# Fitting a nanobody to ADP-ribosyl-(dinitrogen reductase) hydrolase

How can a binder cover exposed hydrophobic side chains while satisfying the polar groups around them? This site on ADP-ribosyl-(dinitrogen reductase) hydrolase from Pseudomonadota poses that problem, mixing leucine, isoleucine and proline with charged residues and open loop backbone.

Target sequence: MKNLEISGGVLDKLANKHQVERKEVEQCFRNINGPLLIDNREDHRTNPPTLWFLSYTNKGRLLKIAYIQRGSTIHLRTCYEPNQNEISIYTSHTKRRVK

Starting nanobody (VHH): EVQLVESGGRLVRTGGSLRLSCAASGRTGSINLMGWFRQAPGKEREVVAAIGWSGSSTWHADFVKGRFTISRDNAKNTVYLQMNSLKPEDTAVYYCAAKMFSRAGELYTYWGQGTQVTVSS

Predicted structure:
Amino acid sequence: MKNLEISGGVLDKLANKHQVERKEVEQCFRNINGPLLIDNREDHRTNPPTLWFLSYTNKGRLLKIAYIQRGSTIHLRTCYEPNQNEISIYTSHTKRRVK
Amino acid sequence: EVQLVESGGRLVRTGGSLRLSCAASGRTGSINLMGWFRQAPGKEREVVAAIGWSGSSTWHADFVKGRFTISRDNAKNTVYLQMNSLKPEDTAVYYCAAKMFSRAGELYTYWGQGTQVTVSS
Repeated sequence: MKNLEISGGVLDKLANKHQVERKEVEQCFRNINGPLLIDNREDHRTNPPTLWFLSYTNKGRLLKIAYIQRGSTIHLRTCYEPNQNEISIYTSHTKRRVK
Repeated sequence: EVQLVESGGRLVRTGGSLRLSCAASGRTGSINLMGWFRQAPGKEREVVAAIGWSGSSTWHADFVKGRFTISRDNAKNTVYLQMNSLKPEDTAVYYCAAKMFSRAGELYTYWGQGTQVTVSS
């Protein structure tokens, strides 16, 4: 996935804090089956806005992906296993697609 | 597969108000996020506001916060930008955009043709 940029600082957090590999992030983007949500928390505001979603790796690991898109480039903000509150928030938005 | 048509851009005086509309057609059920961008002559295109698929989450750039409001009418597949307290610095072509994922997980952005907003002194 050549349009995915992961800075050295983010890559260190993925490896050391979250035990997430780049290939797992790429799998989550390929496997996405749900909405994109806006991270509009005041203490996390970005421009462009940070977007997030939940997705599974090919081995079934559930991860939260947060990113910013600048032009055609996707800049990863973070990726980690979501807590139950984040799962509940995300699931509520999938159910709202009933039409 | 998605077509976006903006309307409502015109000449207004400083301090005036204007409402932009963006009508979406085609595979609109696949749209994940919509937004408004603007581009002034000689400047890069910049994001103004964004709205989530359900309309429950919105984002506004700091330079328009308190003056512009994005909204959506799901029944009409239409997104609006209410623009109040307009300034000459708001003069630009305003573009509607929609984001969606392909089945292969690729992110696409579809653009409208743009609508000109001109704010006179």

None of these binders has been made or tested; structures and binding effects alike are predictions. Numbering runs sequentially along each chain, without an antibody scheme. Each candidate adds mutations to the reference, the best binder so far, whose binding loops are CDR1, CDR2 and CDR3.

## Candidate 1

Is it worth putting arginine in place of Lys99, glutamate in place of Tyr108 and arginine in place of Thr109?

Prediction: Not for binding; little change is expected. In CDR3, Arg99 keeps lysine's hydrogen bond to target Gln69 and meets target Leu36, which binder Phe101 releases. The other mutated residues make little or no contact. The reference stays.

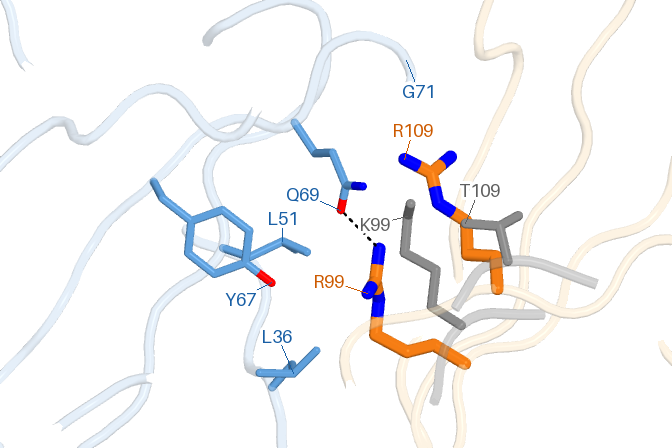
Arg99 and Arg109 near target Leu36, Tyr67 and Gln69, with old side chains gray, new ones orange and target residues blue. These views use one predicted model apiece and draw its polar contacts as dashes; a bond that most other predictions lack is treated as absent in the text.

## Candidate 2

Does binding tighten with glutamate in place of Gly52, lysine in place of Trp59 and tryptophan in place of Phe101?

Prediction: No, it should be far weaker. No reliable pose emerges. In the reference, binder Trp59 covers target Ile38, Asn47 and Pro49, while binder Phe101 meets target Ile32 and Leu36. New charges beside hydrophobic target Ile38 may be costly, but no mutation is isolated.

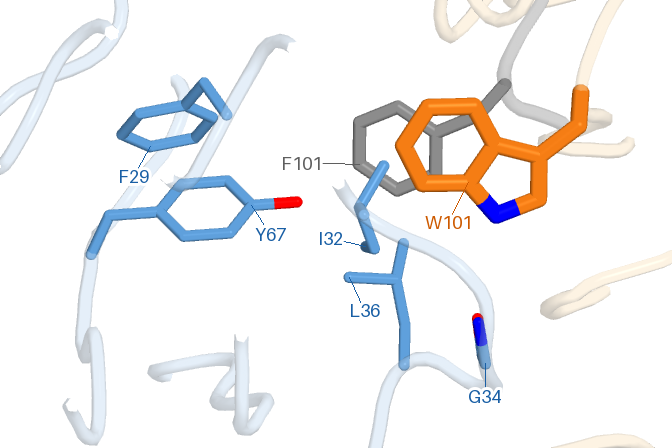
Trp101, overlaid on the reference pose, near target Phe29, Ile32 and Leu36.

## Candidate 3

Is binding affected by serine in place of Gly29, aspartate in place of Lys99 and arginine in place of Thr109?

Prediction: It doesn't appear to be. Binder Asp99 loses the hydrogen bond to target Gln69, while binder Phe101 trades target Leu36 for Gly34 and Pro35. That bond seems dispensable here, or compensated. The reference stays.

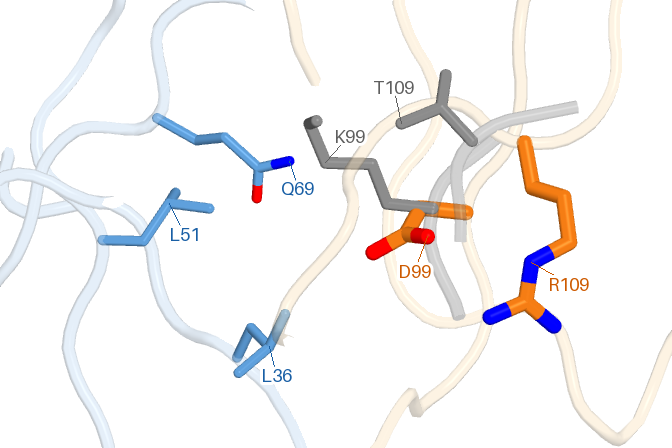
Asp99 and Arg109 with target Leu36, Leu51 and Gln69.

## Candidate 4

With tyrosine in place of Leu33, does the nanobody bind more or less avidly?

Prediction: Much less avidly, it seems. Leu33, in CDR1, nestles against target Ile38 and Leu51. The candidate has no dependable pose, suggesting that this hydrophobic patch cannot accommodate a larger, hydroxyl-bearing ring.

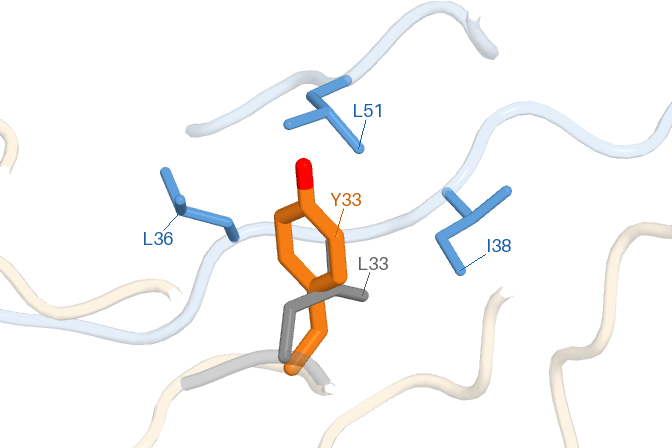
Tyrosine in place of Leu33, beside target Leu36, Ile38 and Leu51.

## Candidate 5

Do phenylalanine in place of Leu33, glutamine in place of Trp53 and tyrosine in place of Thr58 improve or worsen binding?

Prediction: They worsen it greatly, leaving the pose uncertain. In the reference, binder Trp53 rests against target Arg97, and binder Thr58 hydrogen-bonds through its backbone to target Asn40. Another ring at binder position 33 may cause crowding, though the other mutations could contribute.

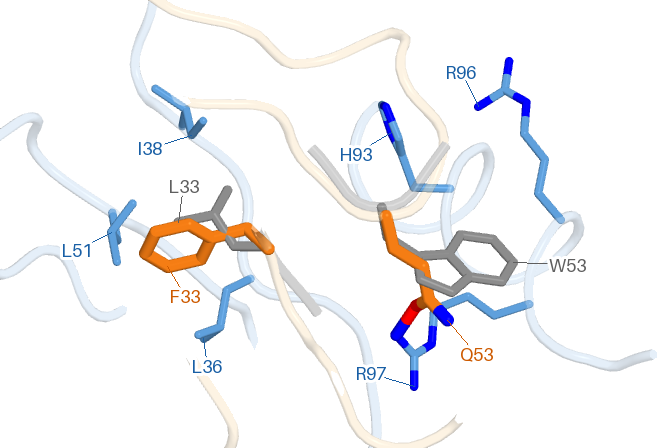
Phe33 and Gln53 with target Ile38, Leu51 and Arg97.

## Candidate 6

What happens with tyrosine in place of Asn32, glutamine in place of Trp53 and glutamine in place of Leu107?

Prediction: Binding probably deteriorates sharply. The mutations put at risk Asn32's hydrogen bond to the target Leu36 backbone, Trp53's contact with target Arg97 and Leu107's with target Gln69. Without a credible pose, the cause stays open.

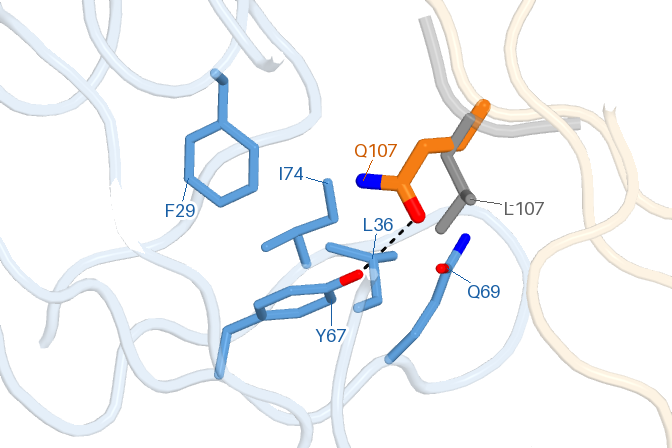
Glutamine in place of Leu107, near target Phe29, Tyr67 and Gln69.

## Candidate 7

Is methionine in place of Trp59 worthwhile?

Prediction: Probably not; binding is expected to fall steeply. Besides its packing, this CDR2 tryptophan hydrogen-bonds to the backbone of target Thr46. Methionine offers neither a broad ring nor a side-chain donor, and no convincing pose remains. Hydrophobicity alone seems insufficient.

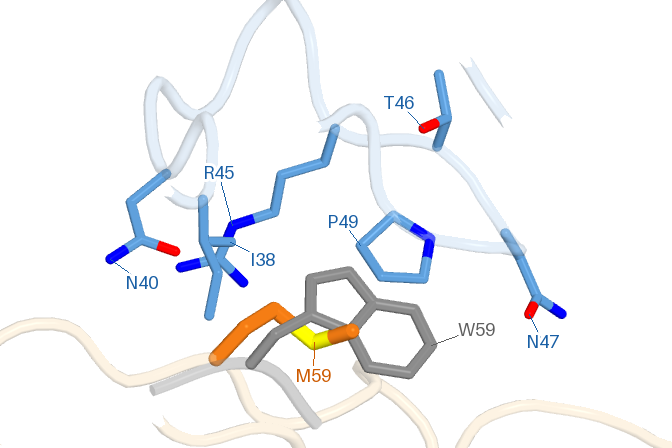
Methionine in place of Trp59, near target Ile38, Thr46 and Pro49.

## Candidate 8

Does binding tighten with arginine in place of Asn32, phenylalanine in place of Ile51 and leucine in place of Gly105?

Prediction: No, it should be about as tight. Binder Arg32 stays against target Leu36 and hydrogen-bonds to the backbone of target Gly34 instead, plausibly an even exchange. Binder positions 51 and 105 still only graze the target. The reference stays.

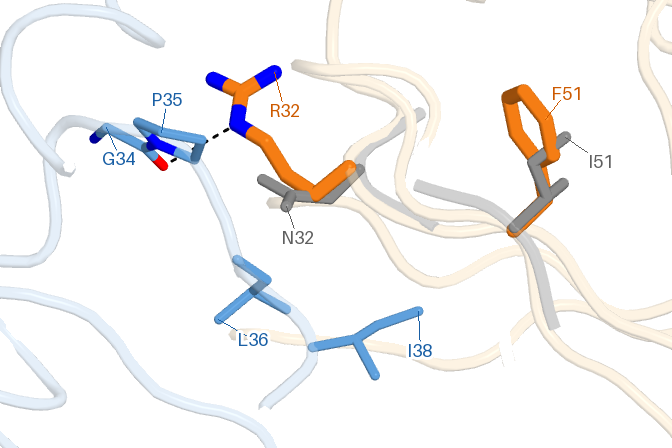
Arg32 and Phe51 with target Gly34, Leu36 and Ile38.

## Candidate 9

Is binding affected by tyrosine in place of Asn32, tryptophan in place of Ser57 and glutamine in place of Ala104?

Prediction: It seems to be: binding weakens greatly. Binder Ser57 and Ala104 only brush target Ile38 and Arg30, respectively. Added bulk, or losing Asn32's bond to the target backbone, might matter, but the pose is too uncertain to tell.

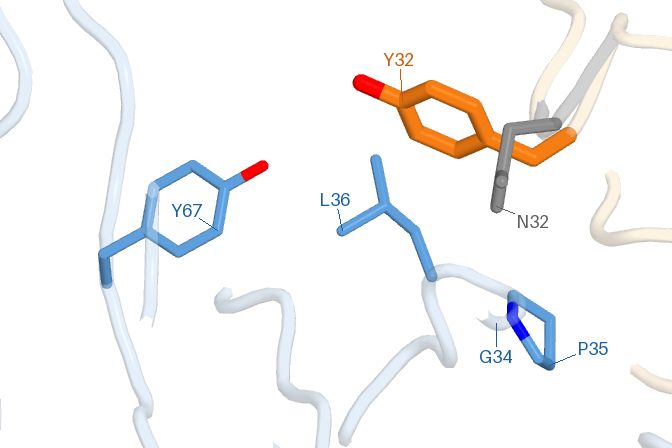
Tyr32, overlaid on the reference pose, near target Gly34, Pro35 and Leu36.

## Candidate 10

With asparagine in place of Thr109, does the nanobody bind more or less avidly?

Prediction: More avidly, it seems, and this becomes the reference. Neither residue at this CDR3 position steadily touches the target, so direct contacts do not explain the gain. The pose shifts: binder Lys99 reaches target Leu51, and binder Phe101 leaves target Ile32 and Leu36 for Gly34.

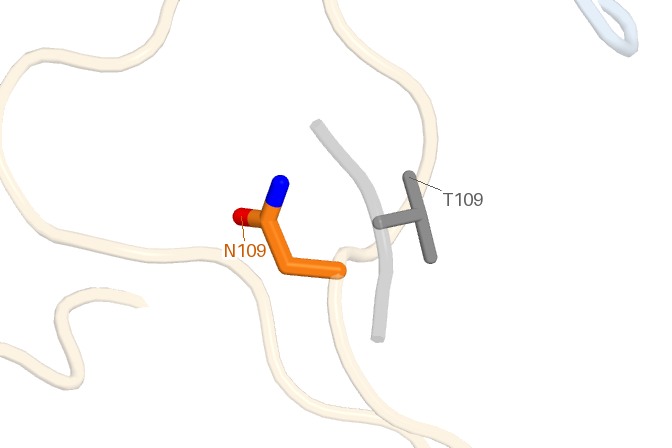
Asparagine in place of Thr109, with no target residue close enough to draw.

## Candidate 11

Do isoleucine in place of Asn32, leucine in place of Met100 and threonine in place of Glu106 improve or worsen binding?

Prediction: They worsen it greatly, with no trustworthy pose. Of the replaced residues, only Asn32 steadily contacts the target. Isoleucine's side chain cannot hydrogen-bond to the target Leu36 backbone, making it a plausible but unproven cause.

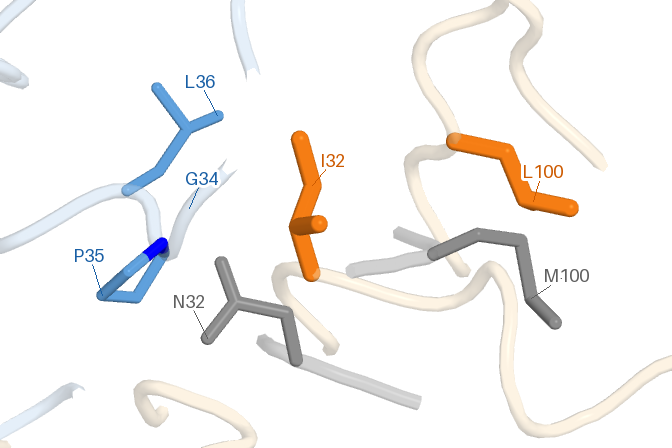
Ile32 and Leu100 with target Gly34, Pro35 and Leu36.

## Candidate 12

What happens with histidine in place of Lys99, arginine in place of Phe101 and glutamate in place of Tyr108?

Prediction: Binding probably improves greatly, and all three mutations enter the reference. In a shifted pose, binder His99 hydrogen-bonds to target Tyr67 and rests against target Gln69. Where phenylalanine leaned on target Gly34, binder Arg101 bonds to the backbone of target Arg30 and Ile32; its donor groups suit exposed carbonyls. Binder Leu107 gains target Phe29 and Tyr67, while binder Glu108 makes no lasting contact. The credit cannot be divided here.

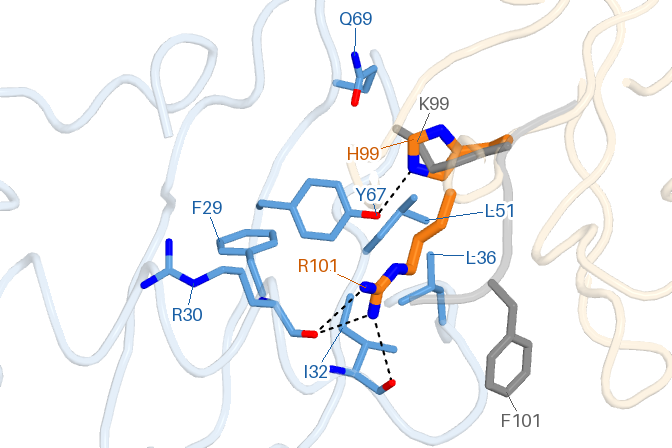
Arg101 and His99 near target Arg30, Ile32 and Tyr67, with the old binder overlaid on the new pose.

## Candidate 13

Is leucine in place of His99 worthwhile?

Prediction: Probably not; a large fall in binding is expected. Leucine lies against target Leu36 and Gln69 but cannot hydrogen-bond to target Tyr67. Binder Leu107 also loses that tyrosine, and binder Arg101 loses target Arg30, suggesting that histidine helps organize CDR3.

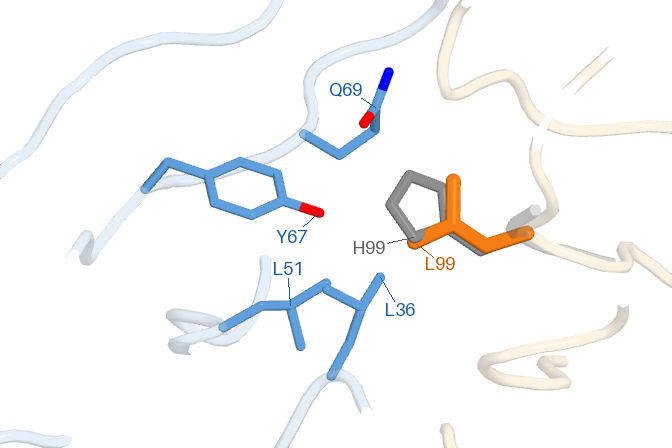
Leucine in place of His99, near target Leu36, Tyr67 and Gln69.

## Candidate 14

Does binding tighten with serine in place of Gly29, valine in place of Gly52 and asparagine in place of Ser102?

Prediction: Yes, it should, and this becomes the reference. Val52, in CDR2, presses against target Ile38, which glycine only skims; the other two make no steady contact. Added hydrophobic packing may outweigh binder Trp59's lost hydrogen bond to target Thr46, although valine is not tried alone.

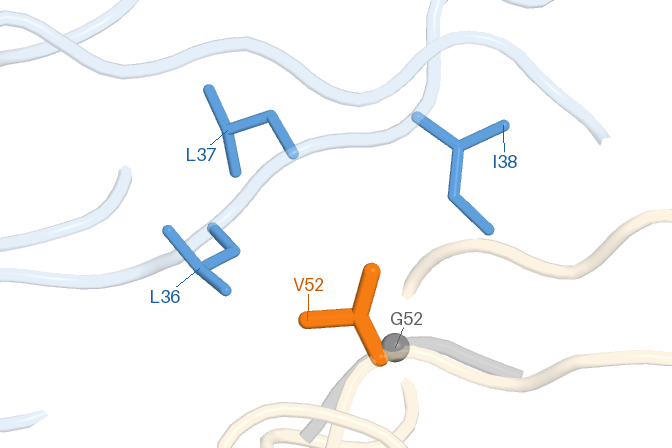
Valine in place of Gly52, beside target Leu36, Leu37 and Ile38.

## Candidate 15

Is binding affected by valine in place of Leu33, isoleucine in place of Ser57 and arginine in place of Trp59?

Prediction: It seems to be: binding weakens sharply. The shorter Val33 keeps target Leu51 but loses target Leu36 and Ile38. Ile57 trades a hydrogen bond to target Asn40 for packing, and Arg59 brings positive charge beside target Arg45. Each could contribute.

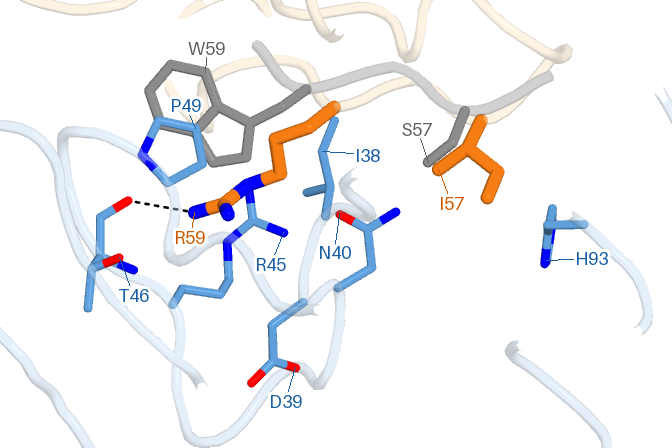
Arg59 and Ile57 near target Ile38, Asn40 and Arg45.

## Candidate 16

With tyrosine in place of Leu33, methionine in place of Trp59 and leucine in place of Arg101, is binding more or less avid?

Prediction: Much less avid, it seems. Tyr33 retains only target Leu51, and Met59 only target Pro49. Leu101 touches target Ile32 without arginine's hydrogen bonds. The loss may reflect thinner contact across all three loops.

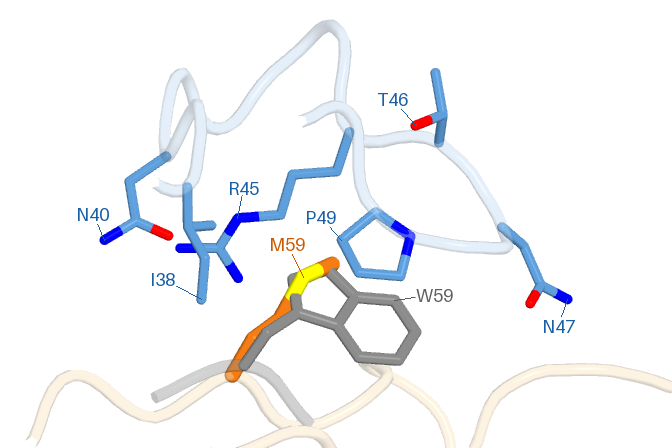
Methionine in place of Trp59, with target Ile38, Asn47 and Pro49.

## Candidate 17

Do glycine in place of Asn32, threonine in place of Leu107 and proline in place of Asn109 improve or worsen binding?

Prediction: They worsen it greatly, and the pose is unresolved. Binder Leu107 now sits among target Phe29, Ile32, Leu36, Tyr67 and Ile74. Smaller, polar threonine probably fills that space poorly, while glycine and proline may disturb the loops.

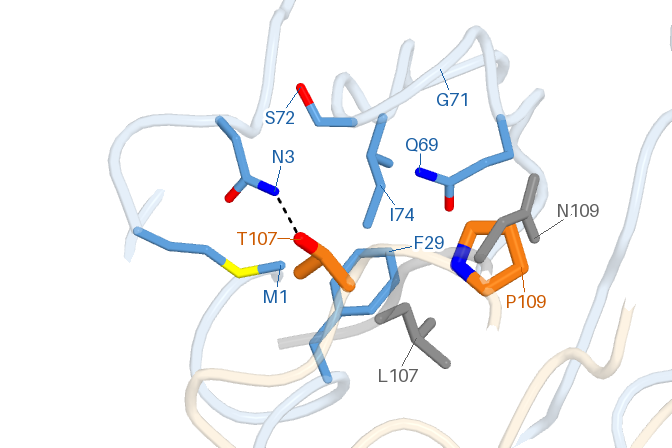
Thr107 and Pro109 near target Phe29, Gln69 and Ile74.

## Candidate 18

What happens with serine in place of Trp59?

Prediction: Binding probably deteriorates severely. No reliable pose is found. Serine is presumably too small to replace the ring spanning target Ile38, Asn47 and Pro49.

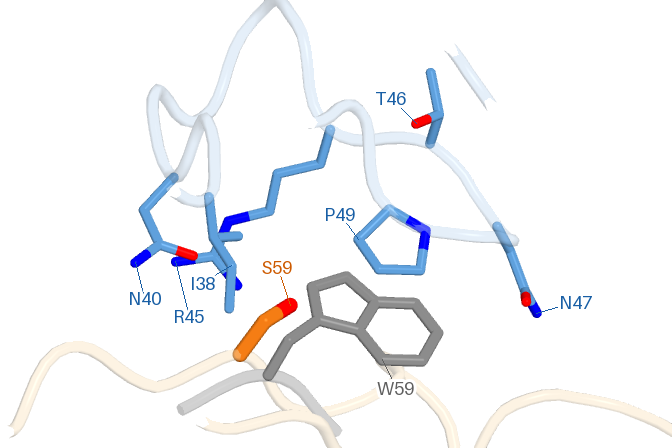
Serine in place of Trp59, near target Ile38, Asn47 and Pro49.

## Candidate 19

Is phenylalanine in place of Arg101 worthwhile?

Prediction: Probably not; binding is expected to drop steeply. The restored ring meets target Ile32 but cannot hydrogen-bond to the backbone there or at target Arg30. Binder Leu107 also loses target Ile32. This single reversal supports a role for arginine's polar tip.

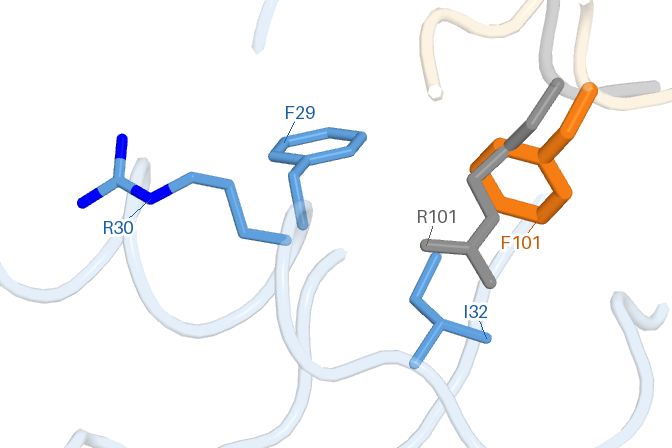
Phenylalanine in place of Arg101, beside target Phe29, Arg30 and Ile32.

## What the target wants

Candidate 14 is the best overall, with a confidently modelled interface and far better predicted binding than the start. It carries Ser29, Val52, His99, Arg101, Asn102, Glu108 and Asn109.

Final sequence: EVQLVESGGRLVRTGGSLRLSCAASGRTSSINLMGWFRQAPGKEREVVAAIVWSGSSTWHADFVKGRFTISRDNAKNTVYLQMNSLKPEDTAVYYCAAHMRNRAGELENYWGQGTQVTVSS

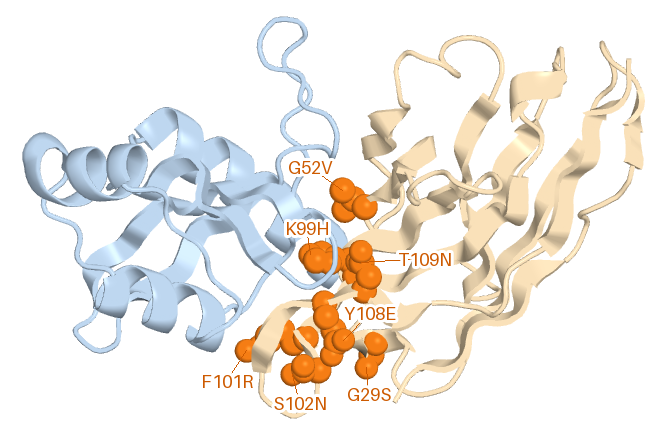
The final complex, with the target pale blue, the binder pale orange and side chains that differ from the start as orange spheres.

The predictions favor a closely fitted hydrophobic center: binder Leu33 against target Leu36, Ile38 and Leu51, and the broad ring of binder Trp59 across target Ile38, Asn47 and Pro49. Aliphatic side chains at binder positions 52 and 107 appear to extend this packing, though that evidence comes from combined mutations.

Around the center, they favor well-placed hydrogen bonds, from binder His99 to target Tyr67 and from binder Arg101 to the target backbone at Arg30 and Ile32. Binder Asn109 seems to help indirectly. The framework's Asp62 and Lys65 form salt bridges with target Arg45 and Glu42, but are never varied.

The predictions argue against tyrosine at binder position 33, smaller replacements for Trp59, and exchanging the polar groups of His99 or Arg101 for hydrophobic contact alone.